A nanobody against an Acb2/Tad1 hairpin domain-containing protein

The binder covers a mostly helical face of its target, an Acb2/Tad1 hairpin domain-containing protein from the Terrabacteria group, along with some neighbouring loop residues. Exposed hydrophobic side chains lie among charged ones on this surface. Nothing here is measured in a lab: the structures are predicted, and each effect is judged by computation.

Target sequence: MSKETIARNFTYHKPTDEQDSLYQSIRAKGRELAELIEDKCPGSREKSLAMTKLEECVMWANASVARNISEGDAS

Starting nanobody: QVQLQESGGGLVQAGGSLRLSCAASGNIISRSINGWYRQAPGKEREFVAGIARSGGTEYADSVKGRFTISRDNAKNTVYLQMNSLKPEDTAVYYCAVFIPDPEDPFYTYFYWGQGTQVTVSS

Co-folded model of the target and the binder:
Amino acid sequence: MSKETIARNFTYHKPTDEQDSLYQSIRAKGRELAELIEDKCPGSREKSLAMTKLEECVMWANASVARNISEGDAS
Amino acid sequence: QVQLQESGGGLVQAGGSLRLSCAASGNIISRSINGWYRQAPGKEREFVAGIARSGGTEYADSVKGRFTISRDNAKNTVYLQMNSLKPEDTAVYYCAVFIPDPEDPFYTYFYWGQGTQVTVSS
Repeated sequence: MSKETIARNFTYHKPTDEQDSLYQSIRAKGRELAELIEDKCPGSREKSLAMTKLEECVMWANASVARNISEGDAS
Repeated sequence: QVQLQESGGGLVQAGGSLRLSCAASGNIISRSINGWYRQAPGKEREFVAGIARSGGTEYADSVKGRFTISRDNAKNTVYLQMNSLKPEDTAVYYCAVFIPDPEDPFYTYFYWGQGTQVTVSS
């Protein structure tokens, strides 16, 4: 149901303010590119694949931020 | 509710092998990016291996050729086969599951297992 309920069963890592800022920036650019592809590319297998790859790109970028505790964090 | 259960850690001599398993509840492994990370005492958590939804794999340079990540979507399980183990591989190994939000595919939820100890004696 809620993020807090899920976190009780696993180690959910709440982002720091710096991490969250990065996630929001990456999300915004990913969404911007996704909207361009949706609007301008004809429906096709290639378009569906491109959207899948873009989602994976964002997920990996976020994972890099999520696993690092950088000097910019409140560490 | 998402639950991760890690297993397969233990004590092994250098040159030996272990296979780690991370079983997830529900049918989530096929929709996620999955990874193994490790953390030795006094060090930061580091990437070991990852597998994308498409099946593509990536490895840290220190483990390439020795470790293999794989996934069985039917069993909702991710594996890490660790061969030719070295004392430097001693760490707590964490399963990681990164799942997109159903309402926003560019928002990612990050779930970590509790960790399983791997100790490689010289």

Numbering runs sequentially along each chain, without an antibody scheme. Residues belong to the binder unless marked as the target's, and the starting design is the first running best.

The first mutant is I33L+F110K. In CDR1, I33 rests on target E56, M59 and W60, while F110 in CDR3 meets target Y23, N62 and A66. The pair appears to impair predicted binding. No reliable pose emerges, so the loss cannot be traced to either site.

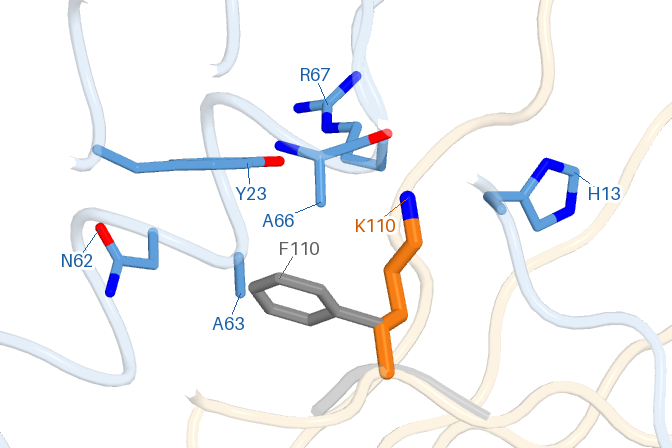
F110K, overlaid on the earlier pose near target Y23, N62 and A66, with the old side chain gray, the new one orange and the target blue. The close-ups each come from a single predicted structure, whose polar contacts are dashed; a bond that most other predictions lack is treated as absent in the text.

R31Y+I33F+R53N+F110T changes the same two positions, plus R31, which grazes target M59, and R53 in CDR2, which forms a salt bridge with target E55 and a backbone hydrogen bond to target E56. Predicted affinity goes down, and the placement is uncertain. Asparagine cannot keep the salt bridge, one possible cost among several.

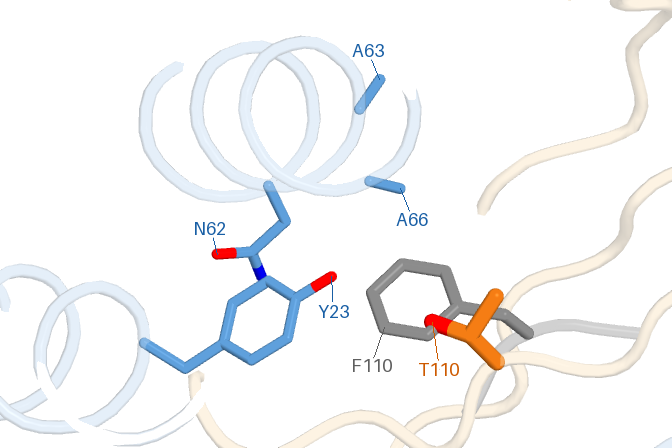
F110T beside target Y23, N62, A63 and A66.

F106Q+F110M replaces two CDR3 rings, including F106, which nestles among target R27, G30, R31, A34, L54, E55 and V58. If tested, it should come out behind the running best. The model cannot dock it with confidence; polar glutamine is probably a poor filler for the pocket around F106.

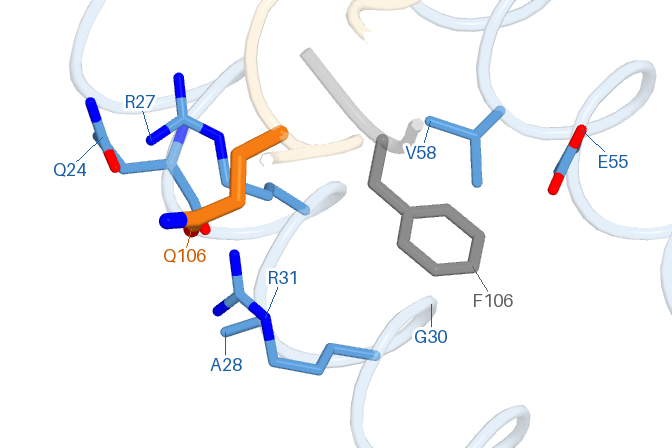
F106Q, overlaid on the earlier pose among target R27, G30, R31, E55 and V58.

In S54T+Y109L, S54 of CDR2 has a backbone hydrogen bond to target E56, and Y109 has no lasting contact. The pair presumably leaves predicted binding on par with the running best, which stays. T54 only brushes target K53 and E56, while R53 gains packing on target M59 and T108 on target N62. The hydrogen bond may be dispensable, or these gains may offset it.

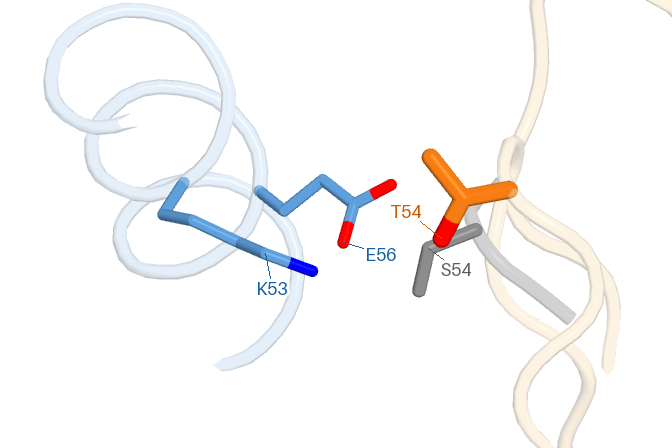
S54T near target K53 and E56.

I33L+T108I pairs the leucine at 33 with a change to T108, a CDR3 residue hydrogen-bonded to target N62. Versus the running best, it is predicted to bind better, and both substitutions carry forward. L33 keeps target M59 and W60 but leaves target E56, and I108 lies against target M59 and N62. S54 adds a hydrogen bond to target E56, E58 reaches target W60, and D104 loses its salt bridge to target R27. More hydrophobic cover around the methionine is a plausible benefit, though neither substitution is isolated.

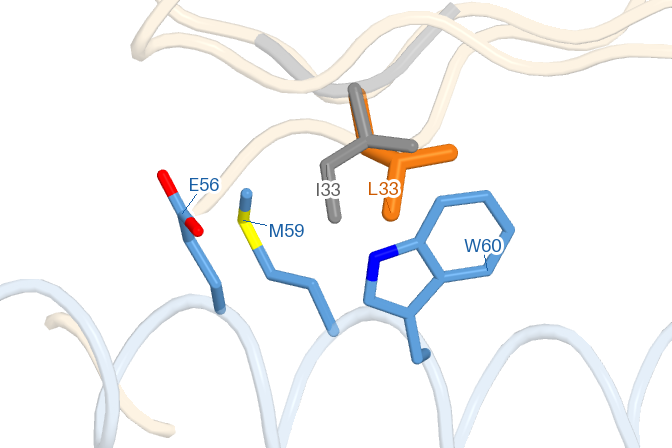
I33L beside target E56, M59 and W60.

S32E+R53K+P102I+Y109I alters S32, at the fringe of target M59, and R53, which touches that methionine and pairs with target E55. P102 and Y109 make no steady contact. The mutant appears to impair predicted binding severely and has no dependable pose. Lysine keeps the charge but may lack the reach, and losing proline may loosen CDR3.

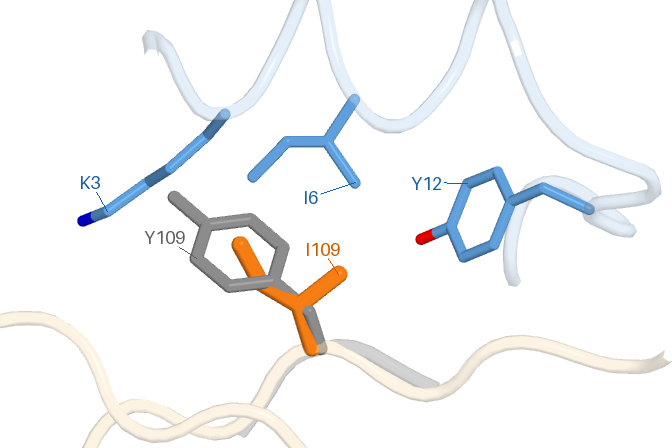
Y109I near target K3, I6 and Y12.

L33N+F98Y changes the leucine on target M59 and W60 and the CDR3 ring on target A63. Expected affinity falls, with no settled pose. Both substitutions bring polar groups to nonpolar contacts, where shedding water is likely to be costly.

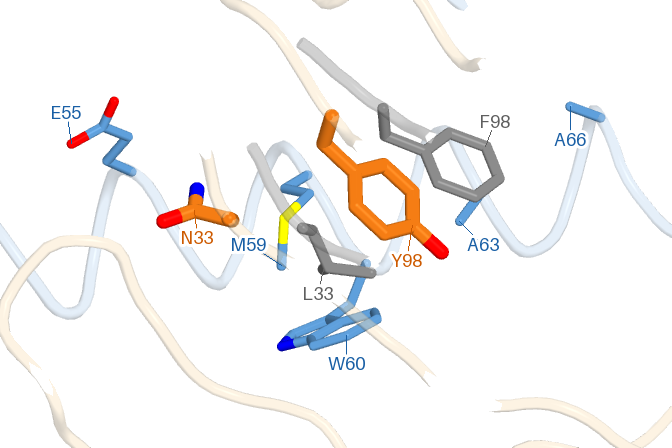
F98Y and L33N near target M59, W60, A63 and A66.

F98L+F106M puts non-aromatic hydrophobic residues in place of the ring on target A63 and the ring in the pocket. In a test, it should trail the running best. Its docking is unresolved, but the result suggests that at least one site needs a ring's shape as well as its hydrophobicity.

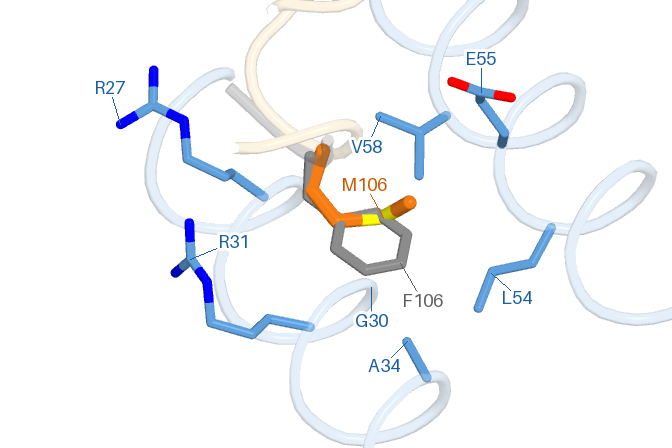
F106M among target R27, G30, R31, A34, L54, E55 and V58.

S54H+D101Q replaces the serine bonded to target E56 and a CDR3 aspartate with no regular partner. This presumably makes the binder inferior in predicted binding, and no clear pose results. Histidine may be too bulky here, or D101 may help shape the loop.

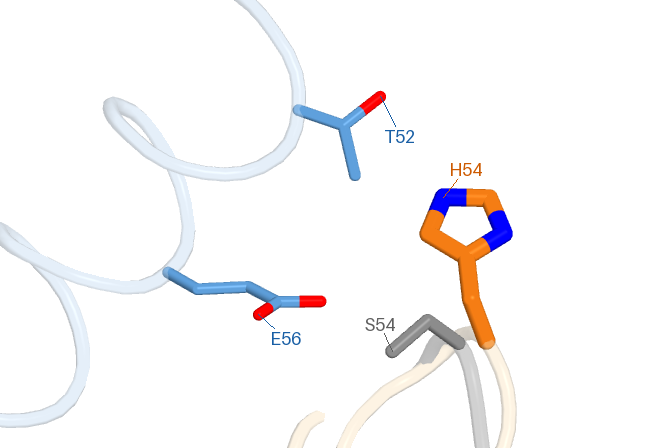
S54H near target T52 and E56.

Next is S32G+Y107F+F110K+Y111F. S32 and Y111 skim target M59 and T11 respectively, Y107 leans on target R27, and F110 now touches target H13, Y23 and A66. Against the running best, it is predicted to bind far better, and all four substitutions carry forward. K110 lies along target Y23 and hydrogen-bonds to target N62. F107 stays on target R27, D104 regains its salt bridge there, and I108 extends to target V58. G32 remains marginal and F111 makes no lasting contact. Lysine's long stem and polar tip seem to suit the site, but F110K also belongs to the losing first mutant, so any benefit probably depends on its companions.

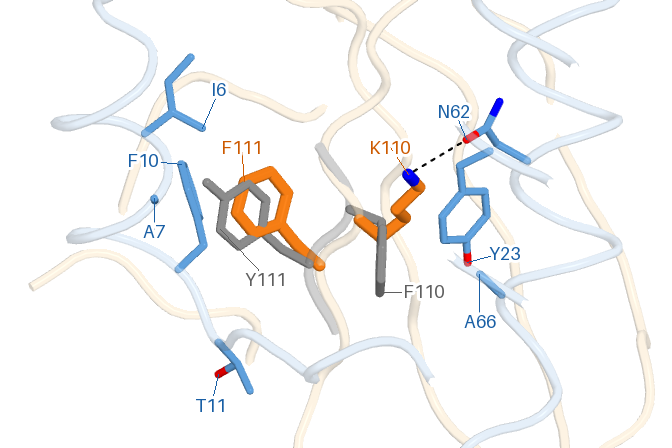
F110K and Y111F with target F10, T11, Y23, N62 and A66.

L33S+F107Y shrinks the residue on target M59 and W60 and restores the hydroxyl beside target R27. It appears to weaken predicted binding greatly, leaving no trustworthy pose. Serine is the likelier cause, since it covers little hydrophobic surface and earlier designs accommodate Y107.

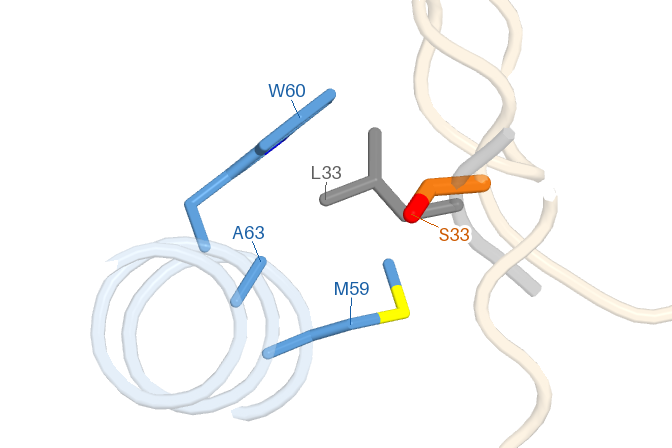
L33S near target M59, W60 and A63.

I28V+A52Y+D104R+F106Y changes the pocket residue F106 and D104, which bridges to target R27 and R31. I28 has no steady contact, and A52 just reaches target E56 and W60. Predicted affinity drops sharply, and the binder cannot be placed reliably. An arginine facing two arginines is the obvious suspect, though either tyrosine could also crowd its site.

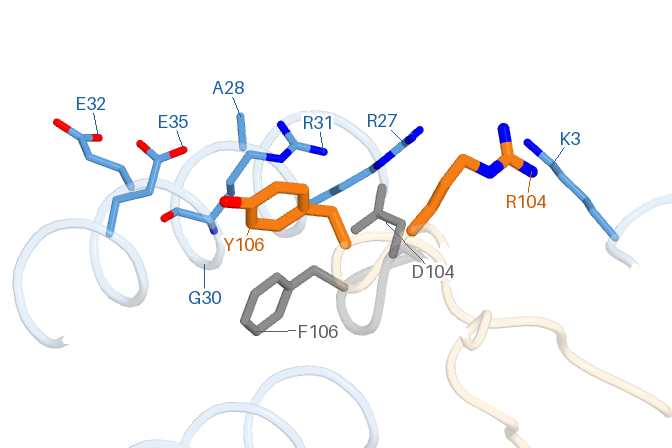
F106Y and D104R, overlaid on the earlier pose near target R27, G30 and R31.

In G32A+S54D+F107R+Y109N, the old residues touch target M59 (lightly), E56, R27 and I6, respectively. If tested, it should finish level with the running best, which is retained. D54 forms a salt bridge with target K53 but sits near the like charge of target E56. R107 still lies on target R27 despite their shared charge, and A32 and N109 make no steady contact. Gains and penalties may cancel, or these positions may simply be permissive.

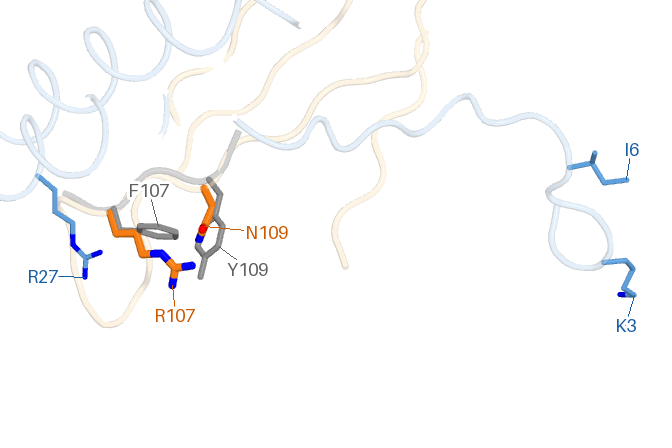
F107R and Y109N near target K3, I6 and R27.

A52N+S54Y+F98L+F107H alters two CDR2 residues beside target E56, the F98 ring now on target A63 and A66, and the ring on target R27. It presumably makes the binder far inferior in predicted binding. With no firm pose, crowding in CDR2 and thinner packing at 98 are both possible explanations.

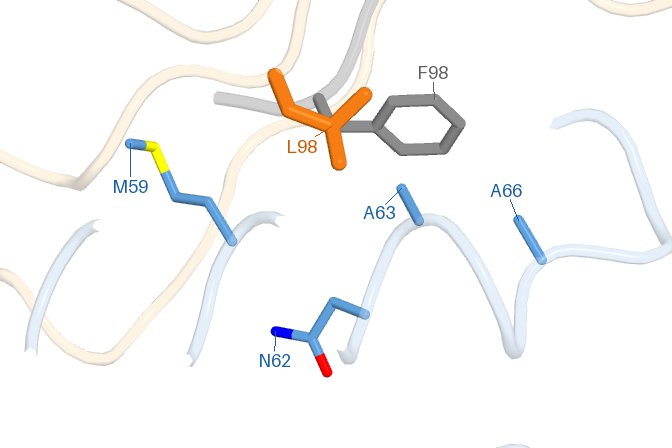
F98L near target M59, N62, A63 and A66.

F107Y+F111Y returns hydroxyls to the ring on target R27 and to a ring without a steady partner. It is predicted to bind about as well as the running best and is not adopted. Contacts are unchanged, suggesting that neither hydroxyl matters much.

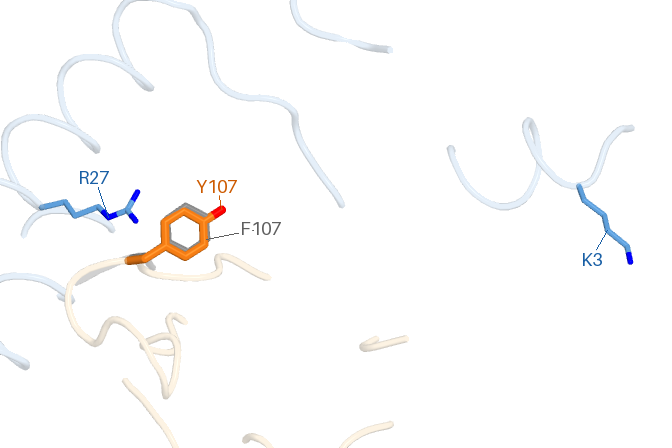
F107Y near target K3 and R27.

L33N+F98Q puts amides where the binder meets target M59, W60, A63 and A66. It appears to harm predicted binding greatly, and no convincing pose is found. As with L33N+F98Y, polar groups probably suit this patch poorly.

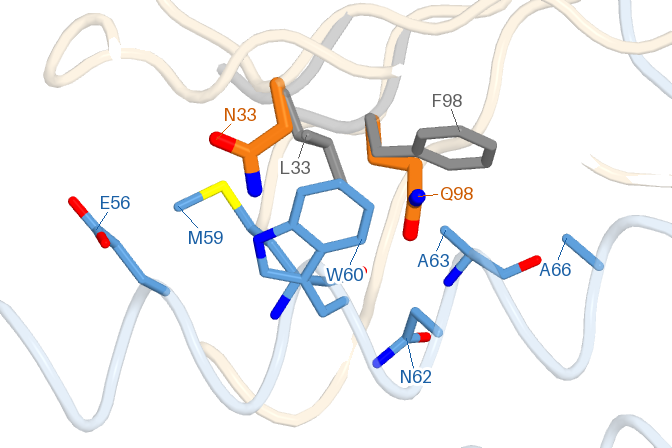
L33N and F98Q, overlaid on the earlier pose near target M59, W60, A63 and A66.

I99L+F107Y combines a change at a CDR3 residue lacking steady contact with the tyrosine beside target R27. Predicted affinity goes up, and both substitutions carry forward. Y107 keeps the same partner and L99 gains none, so contacts do not explain the improvement. Because F107Y+F111Y is neutral, an effect of L99 on loop shape is plausible but unproven.

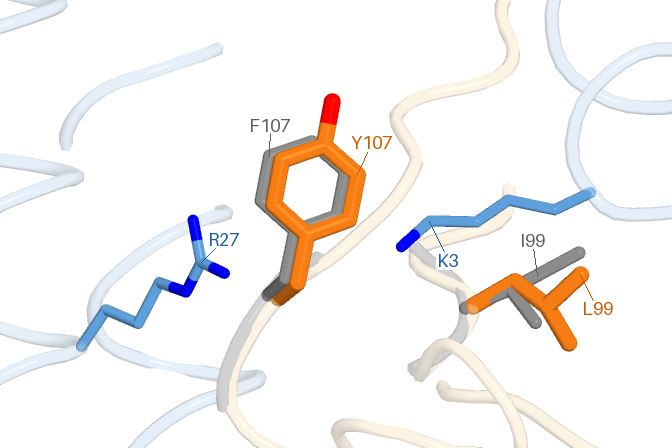
F107Y and I99L with target K3 and R27.

L33F+S54Y enlarges the residue on target M59 and W60 and the one hydrogen-bonded to target E56. If tested, it should fall far behind the running best. F33 keeps only target W60, Y54 trades the hydrogen bond for packing on target T52, and I108 also loses target M59. The larger rings seem to disturb the fit around the methionine.

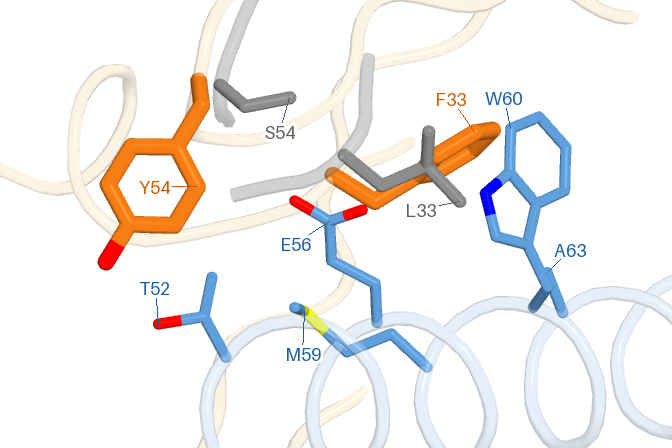
L33F and S54Y near target T52, E56, M59 and W60.

G32F+Y107E+I108Q+K110L changes G32 at the edge of target M59, Y107 on target R27, I108 on target V58, M59 and N62, and K110 on target Y23 and N62. It presumably leaves the binder far inferior in predicted binding, with its placement in doubt. Glutamine at a largely hydrophobic contact and the removal of lysine's hydrogen-bonding tip could both contribute.

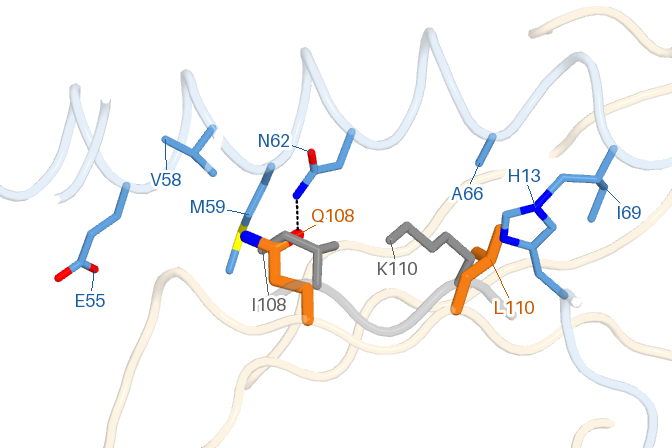
I108Q and K110L near target V58, M59, N62 and A66.

The best design overall is the one produced by I99L+F107Y, which differs from the start by S32G+I33L+I99L+T108I+F110K+Y111F. It is predicted to bind far better than the starting design, with moderate confidence in the modelled interface.

Final nanobody: QVQLQESGGGLVQAGGSLRLSCAASGNIISRGLNGWYRQAPGKEREFVAGIARSGGTEYADSVKGRFTISRDNAKNTVYLQMNSLKPEDTAVYYCAVFLPDPEDPFYIYKFWGQGTQVTVSS

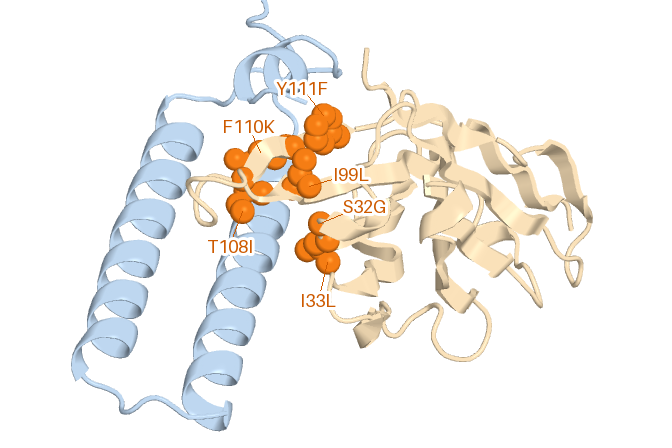
The final complex, with the target pale blue, the binder pale orange and side chains that differ from the start as orange spheres.

The predictions favor hydrophobic cover over target V58, M59, W60 and A63, supplied by aliphatic L33 and I108, aromatic F98, P100 and framework F47. They also favor F106 in the pocket between target R27 and V58, acidic D104 facing target R27 and R31, and R53 facing target E55. K110 fits target Y23 and N62 in the later designs, while framework Y37, R45 and W112 meet target R67. Position 54 accepts serine, threonine or aspartate, and 107, 109 and 111 tolerate some variety.

The predictions disfavor polar or aromatic residues at 33, rings at 54, charge reversal at 104, and every replacement tried at 53, 98 and 106. Each of these is seen only alongside other substitutions, so the evidence is stronger for the pattern than for any single position.